# Side-chain swaps in a nanobody against PtxB3

The target is the PtxB3 protein from Gammaproteobacteria, or possibly one domain of it.

Target sequence: MTYNIWCVCGCGLGSSFALEMTAKPVLEKLGIDFSLNHTTVSEVLALKPDAIITSSSFSDAIKASASPEDAEKIITIQKFTDSNEMEEKLNKFFNHK

The site considered here combines a helical stretch, from Gly14 to Glu28, with loop residues that include Ser55 and Gln78 through Thr81. The binder is a 120-residue nanobody.

Starting sequence: DVQLVESGGGLVQPGGSLRLSCAASGDTSGIFLMGWYRQAPGKQRELVATIINNGRIYYADSVKGRFTISRDNAKNTVYLQMNSLRPEDTAVYYCNALVEVSDDEFGSYWGQGTLVTVSS

Here is the predicted structure of the unmutated complex.
């Protein structure tokens, strides 16, 4: 099955692209089938994602409207360009389920 | 702020080559990636190639094997070597830089574009 993974970040498309570019090689290394795109806080839950990669500030905004099940899909990244942080958090999420 | 200046566009025959340059100036210390987009008449702007500050490179499938992106860090300049050019490569080519403002906030900067025409 293909995992439906969405990046959510600030109002600029640049921040979403930075998050995608850091996440993509890590997801490829995990060897899962995935789709990776970006969206907004308001749209993301309606897309029925398997995982949401976002910042701490947007994580709180998403959780405000999320069920407990949806909240468990949120992966919070502090530094969008930090490949080590991304790898640690994505490994924990996908290997720990 | 970051300013981007492209050069190297022109008219070339199919099968020919061109090298585009993009020089970045201003506050360049926060650049996370630089890349090239293109926009053909009547079409949406599309990503062509990207080089990240850690050296990782991405190419669009349509140019893979024909185009090479490279960087000269001493000059804050990115190059796009375009070989085996085809008429469908005709477009205005834009340089883009993504600049880290904070850990989770980025600014996007664009050059004015350089025209590449591939025609017999």

All structures and binding outcomes here come from prediction rather than measurement. Numbering is sequential along each chain, not by an antibody scheme. Every swap is made in the binder, on the best design so far, called the working design.

## Glu100Trp

Is the Glu100Trp design worth pursuing for binding? No, it is predicted to bind worse than the start. The nanobody has no reliable placement on the target with either glutamate or tryptophan at this CDR3 position, so contacts cannot explain the decline.

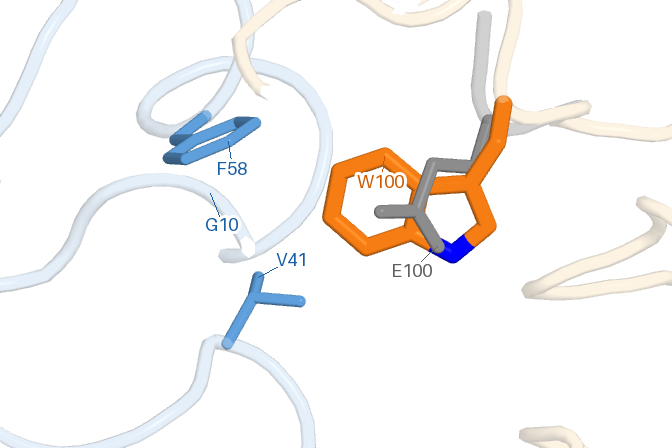
Glu100Trp near target Gly10, Val41 and Phe58, with the old binder laid onto the new pose (old side chain gray, new one orange, target residues blue). In every panel, a dashed line is a polar contact in that particular model; only those that persist from model to model count as bonds in the text.

## Glu100Leu

Assume Glu100Leu is introduced instead. Is binding predicted to drop? Yes, it is. Trading the acid for an aliphatic side chain leaves the pose unresolved, with no contacts to interpret. The starting sequence remains the working design.

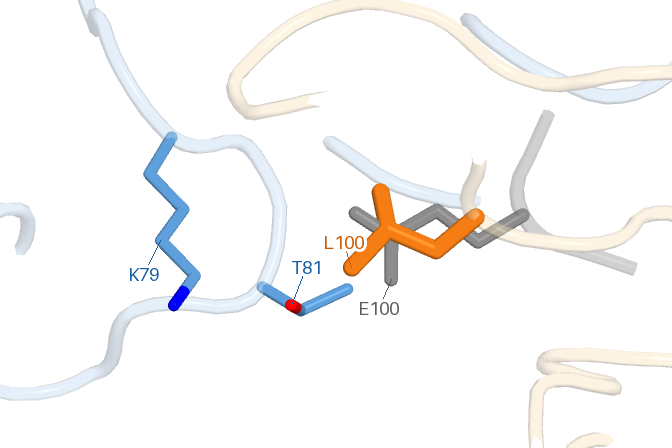
Glu100Leu with target Lys79 and Thr81.

## Tyr58Glu

How does Tyr58Glu compare with the working design? It is predicted to outperform it by a wide margin and is carried forward. A credible pose now appears, in which Glu58 of CDR2 lies against target Lys24 and forms a salt bridge. That pairing plausibly helps locate the binder on the helix, despite the like charge of target Glu28 nearby.

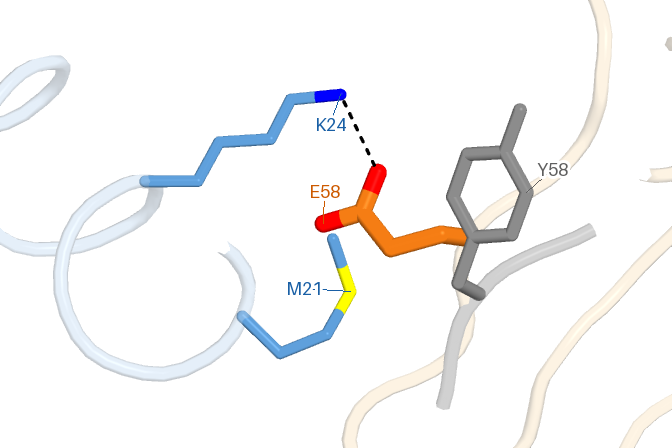
Tyr58Glu with target Met21 and Lys24.

## Ile52Val

What does Ile52Val do to affinity? It has no discernible computed effect, and the working design stays as it is. Ile52 in CDR2 rests on target Met21, while valine, one carbon smaller, makes no consistent contact. That bit of packing appears dispensable.

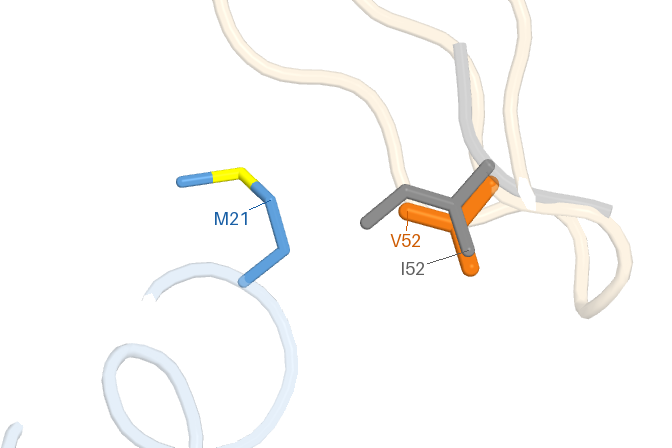
Ile52Val beside target Met21.

## Thr50Arg

Would Thr50Arg be a step backward? Yes, predicted binding worsens sharply. Thr50 in CDR2 only grazes target Phe17 and Met21, yet with arginine the pose becomes uncertain. A long, charged side chain probably fits poorly beside these hydrophobic residues.

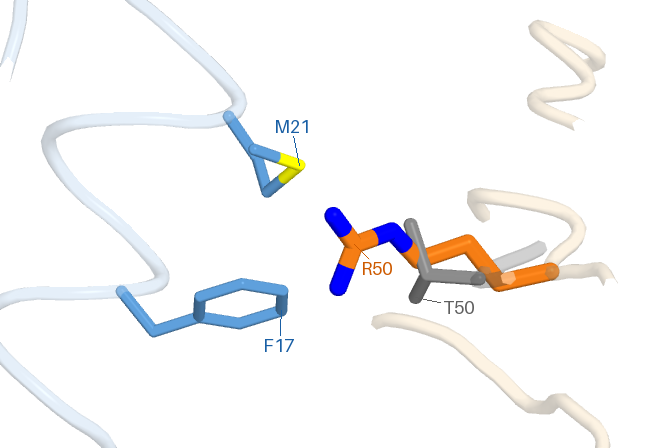
Thr50Arg with target Phe17 and Met21.

## Glu105Pro

Does Glu105Pro gain or lose affinity? It loses a great deal of predicted affinity. Glu105 in CDR3 merely brushes target Ser15, so that contact hardly explains why the design no longer settles on the target. Proline restricts the backbone and removes its amide hydrogen, which may distort the loop.

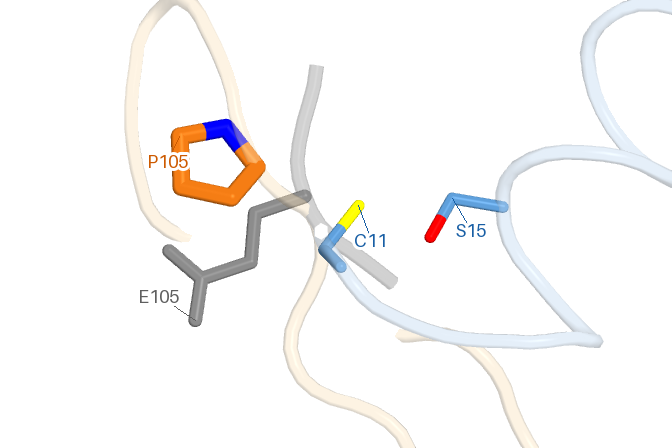
Glu105Pro with target Cys11 and Ser15.

## Phe106Val

Is Phe106Val worth pursuing? No, it is expected to bind far worse. Phe106 in CDR3 nestles against target Ser15, Ala18, Phe80 and Thr81, and its backbone hydrogen-bonds to Ser15. Valine yields no dependable pose, probably because it is too small to span helix and loop as the ring does.

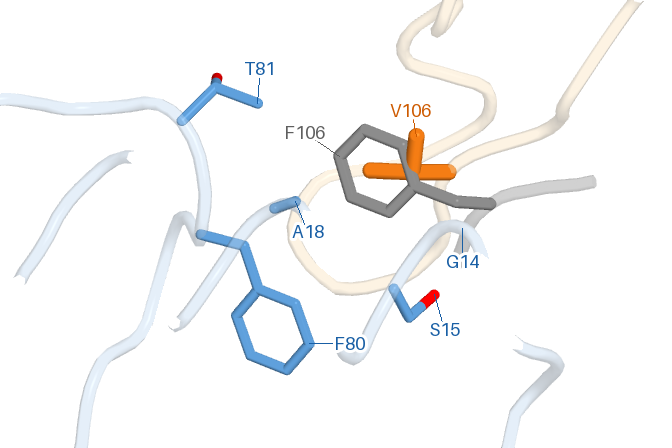
Phe106Val among target Ser15, Ala18, Phe80 and Thr81.

## Arg56Gln

Suppose Arg56Gln is introduced. Is binding predicted to drop? Yes, steeply. Arg56 in CDR2 lies over target Pro25 and forms a salt bridge with Glu28, whereas the glutamine design has no clear placement. The smaller side chain may be unable to cover the proline while reaching the acid.

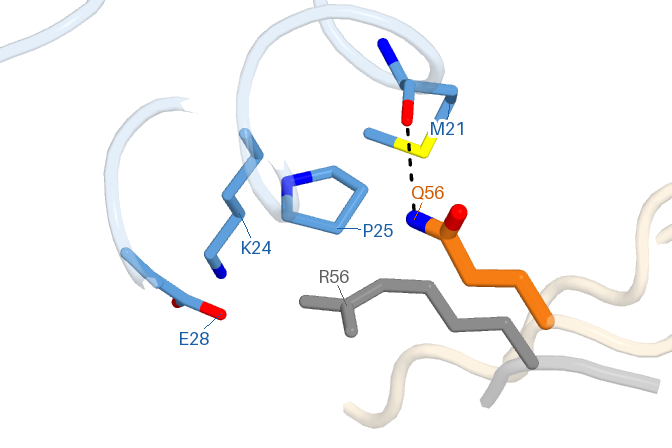
Arg56Gln with target Met21, Lys24, Pro25 and Glu28.

## Leu98Ile

How does Leu98Ile fare against the working design? It is predicted to underperform badly. Leu98 in CDR3 fits against target Gly14, Phe17 and Ala18, and its isomer leaves the docking in doubt. Both are hydrophobic, so shape is the likely cause: isoleucine branches closer to the backbone.

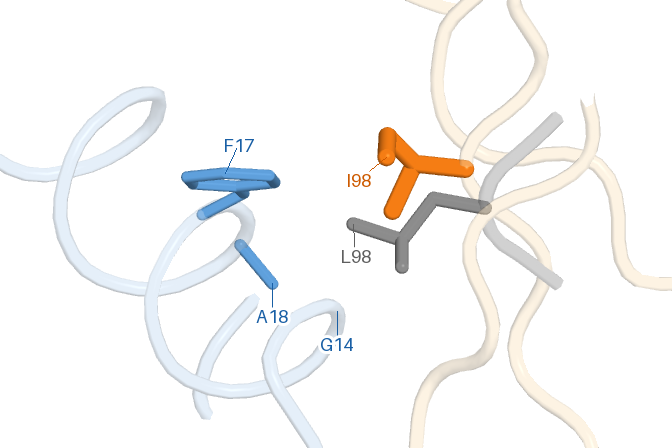
Leu98Ile with target Gly14, Phe17 and Ala18.

## Asp104Leu

What is the effect of Asp104Leu on affinity? Computed affinity decreases greatly. Asp104 in CDR3 sits against target Ser55 and Phe80, and no convincing pose survives the swap. Leucine may be too bulky or too nonpolar for this spot beside the target's loops.

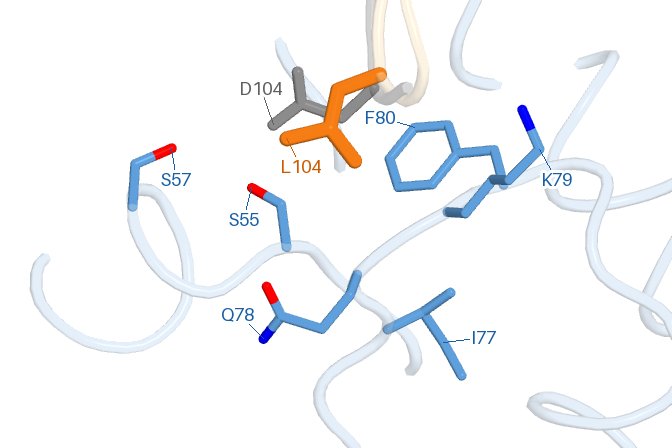
Asp104Leu near target Ser55, Gln78, Lys79 and Phe80.

## Asp103Tyr

Would Asp103Tyr set the binder back? Yes, modelled binding is much worse. Asp103 in CDR3 leans on target Lys79, forms a salt bridge with it, and shares a backbone-to-backbone hydrogen bond with Phe80. Tyrosine removes the charge and adds bulk, either of which could explain why the pose becomes unreliable.

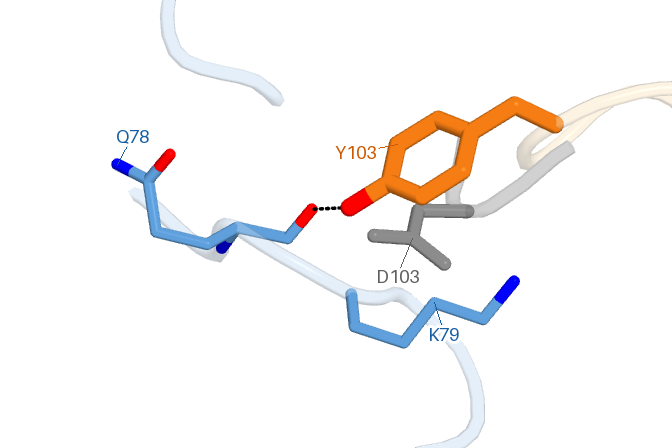
Asp103Tyr with target Gln78 and Lys79.

## Phe32Leu/Glu58Ser

Does Phe32Leu/Glu58Ser gain or lose affinity? It is predicted to lose heavily. In the working design, Phe32 of CDR1 contacts target Ala18 and Thr81, while Glu58 pairs with target Lys24. With both ring and charge gone, there is no settled pose, and this design cannot apportion the blame.

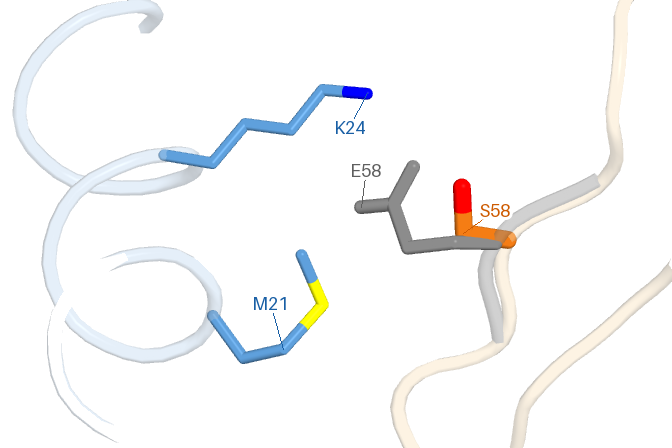
Glu58Ser near target Met21 and Lys24, with the variant laid onto the earlier design's pose.

## Ile52Val/Asp104Thr

Is Ile52Val/Asp104Thr worth pursuing? Yes, it is predicted to bind better, and both swaps enter the working design. Val52 touches target Met21 more lightly than isoleucine does, while Thr104 keeps aspartate's contacts with target Ser55 and Phe80.

Since Ile52Val alone is neutral, the gain probably comes from threonine, by itself or together with valine. The contacts show no clear reason, though a small, polar, uncharged residue may suit this spot better than aspartate or leucine.

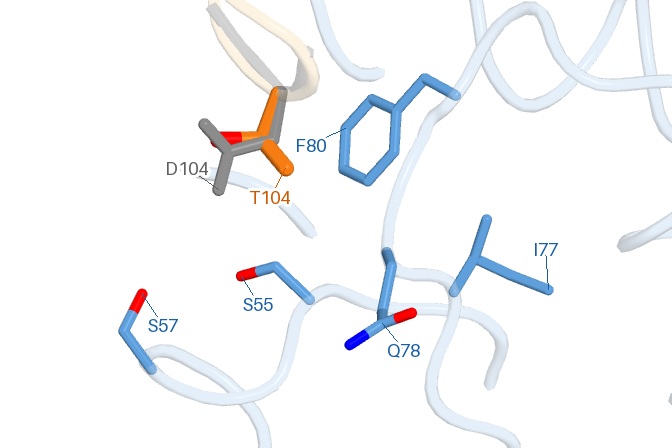
Asp104Thr near target Ser55, Gln78 and Phe80.

## Phe32Asn/Glu58Asp

Assume Phe32Asn/Glu58Asp is introduced. Is binding predicted to drop? Yes, by a lot, and the binder's placement becomes doubtful. Asparagine may poorly replace the ring against target Ala18 and Thr81, and aspartate keeps the charge but has less reach toward target Lys24. Either swap, or both, could be responsible.

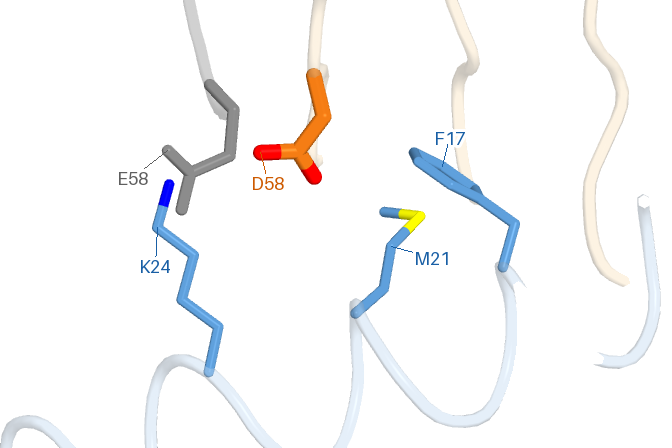
Glu58Asp with target Phe17, Met21 and Lys24.

## Thr104Leu/Phe106Ser

How does Thr104Leu/Phe106Ser measure up to the working design? It is predicted to fall far short, with no trustworthy pose. Leucine replaces the threonine beside target Ser55 and Phe80, and serine removes the ring that meets target Ser15, Ala18, Phe80 and Thr81. The earlier single swaps at these positions suggest that both could hurt.

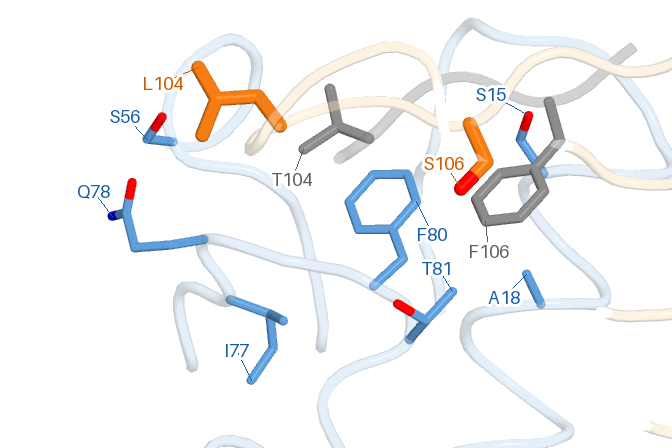
Thr104Leu/Phe106Ser near target Ser15, Ala18, Phe80 and Thr81.

## Arg56Tyr

How does Arg56Tyr affect affinity? Predicted affinity increases, and the swap is kept. Tyrosine exchanges arginine's salt bridge to target Glu28 for a hydrogen bond, retains the Pro25 contact, and also lies against Lys24 and Glu28. Taken with the glutamine result, this suggests that coverage of the helix and a polar tip matter more than positive charge.

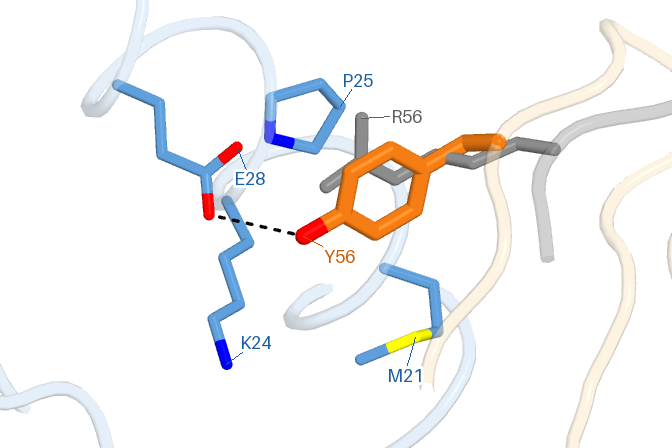
Arg56Tyr with target Met21, Lys24, Pro25 and Glu28.

## Phe32Leu

Would Phe32Leu alone be a step backward? Yes, a large one for predicted binding. The pose loses definition even with Glu58 intact, so leucine apparently cannot stand in for the ring against target Ala18 and Thr81. This swap could account for the Phe32Leu/Glu58Ser result, leaving serine's own effect unknown.

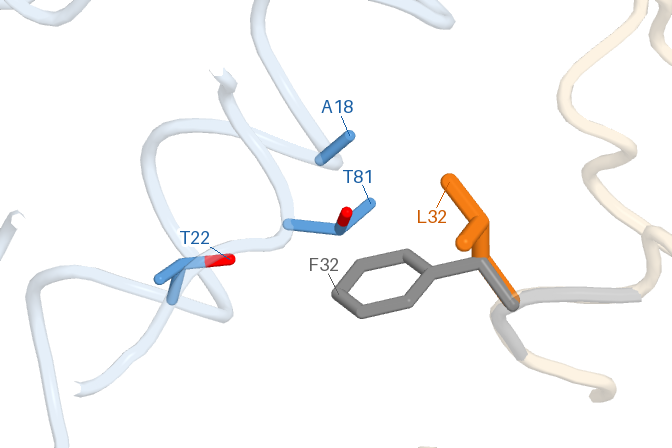
Phe32Leu near target Ala18, Thr22 and Thr81, with the variant laid onto the earlier design's pose.

## Leu33Val

Does Leu33Val gain or lose affinity? Neither: modelled affinity is about the same, and the swap is not kept. Leu33 in CDR1 touches target Phe17 and Met21, while valine reaches only Met21. Binder Leu47 also loses contact with Phe17, but binder Tyr56 picks up Met21, which may compensate.

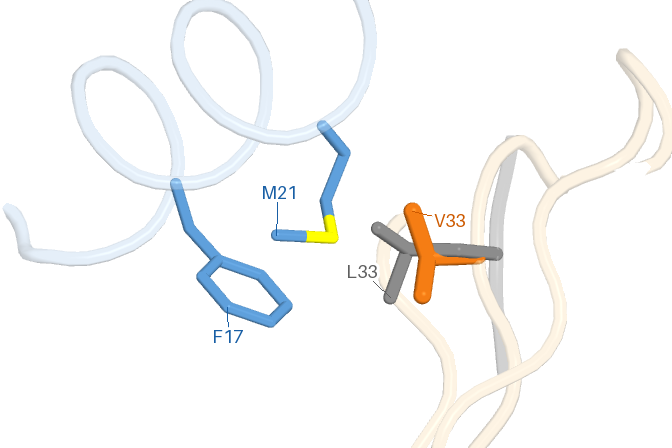
Leu33Val with target Phe17 and Met21.

## What PtxB3 wants from a binder

The best design overall carries Ile52Val/Arg56Tyr/Tyr58Glu/Asp104Thr. It is predicted to bind far better than the start, with moderate confidence in its interface.

Final sequence: DVQLVESGGGLVQPGGSLRLSCAASGDTSGIFLMGWYRQAPGKQRELVATIVNNGYIEYADSVKGRFTISRDNAKNTVYLQMNSLRPEDTAVYYCNALVEVSDTEFGSYWGQGTLVTVSS

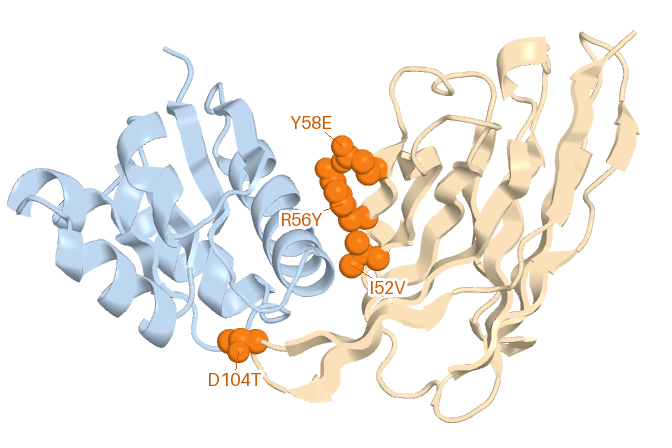
The final complex, with the target pale blue, the binder pale orange and side chains that differ from the start as orange spheres.

Along the target helix, the predictions favor a glutamate at binder position 58 to pair with target Lys24, and a large side chain with a polar tip at 56 to cover target Pro25 and reach Glu28. Tyrosine does best there, ahead of arginine and well ahead of glutamine.

Around target Phe17, Ala18, Met21 and Phe80, they favor hydrophobic side chains of particular shapes: the binder's Phe32, Leu98 and Phe106. Binder positions 33 and 52 are more forgiving, and each accepts valine.

At the target's loops, they favor the binder's Asp103 opposite Lys79 and a compact polar residue such as threonine at 104, whose backbone hydrogen-bonds to target Ser15 in the final model. There, binder Glu100 also forms a salt bridge with Lys79 and a hydrogen bond to Thr81, though its replacements are tested only before a pose emerges.

The predictions argue against shrinking the rings at 32 and 106, shifting the branch at 98, or placing arginine at 50, tyrosine at 103, leucine at 104 or proline at 105. As positions 50 and 105 suggest, a residue that scarcely meets the target is not necessarily free to change.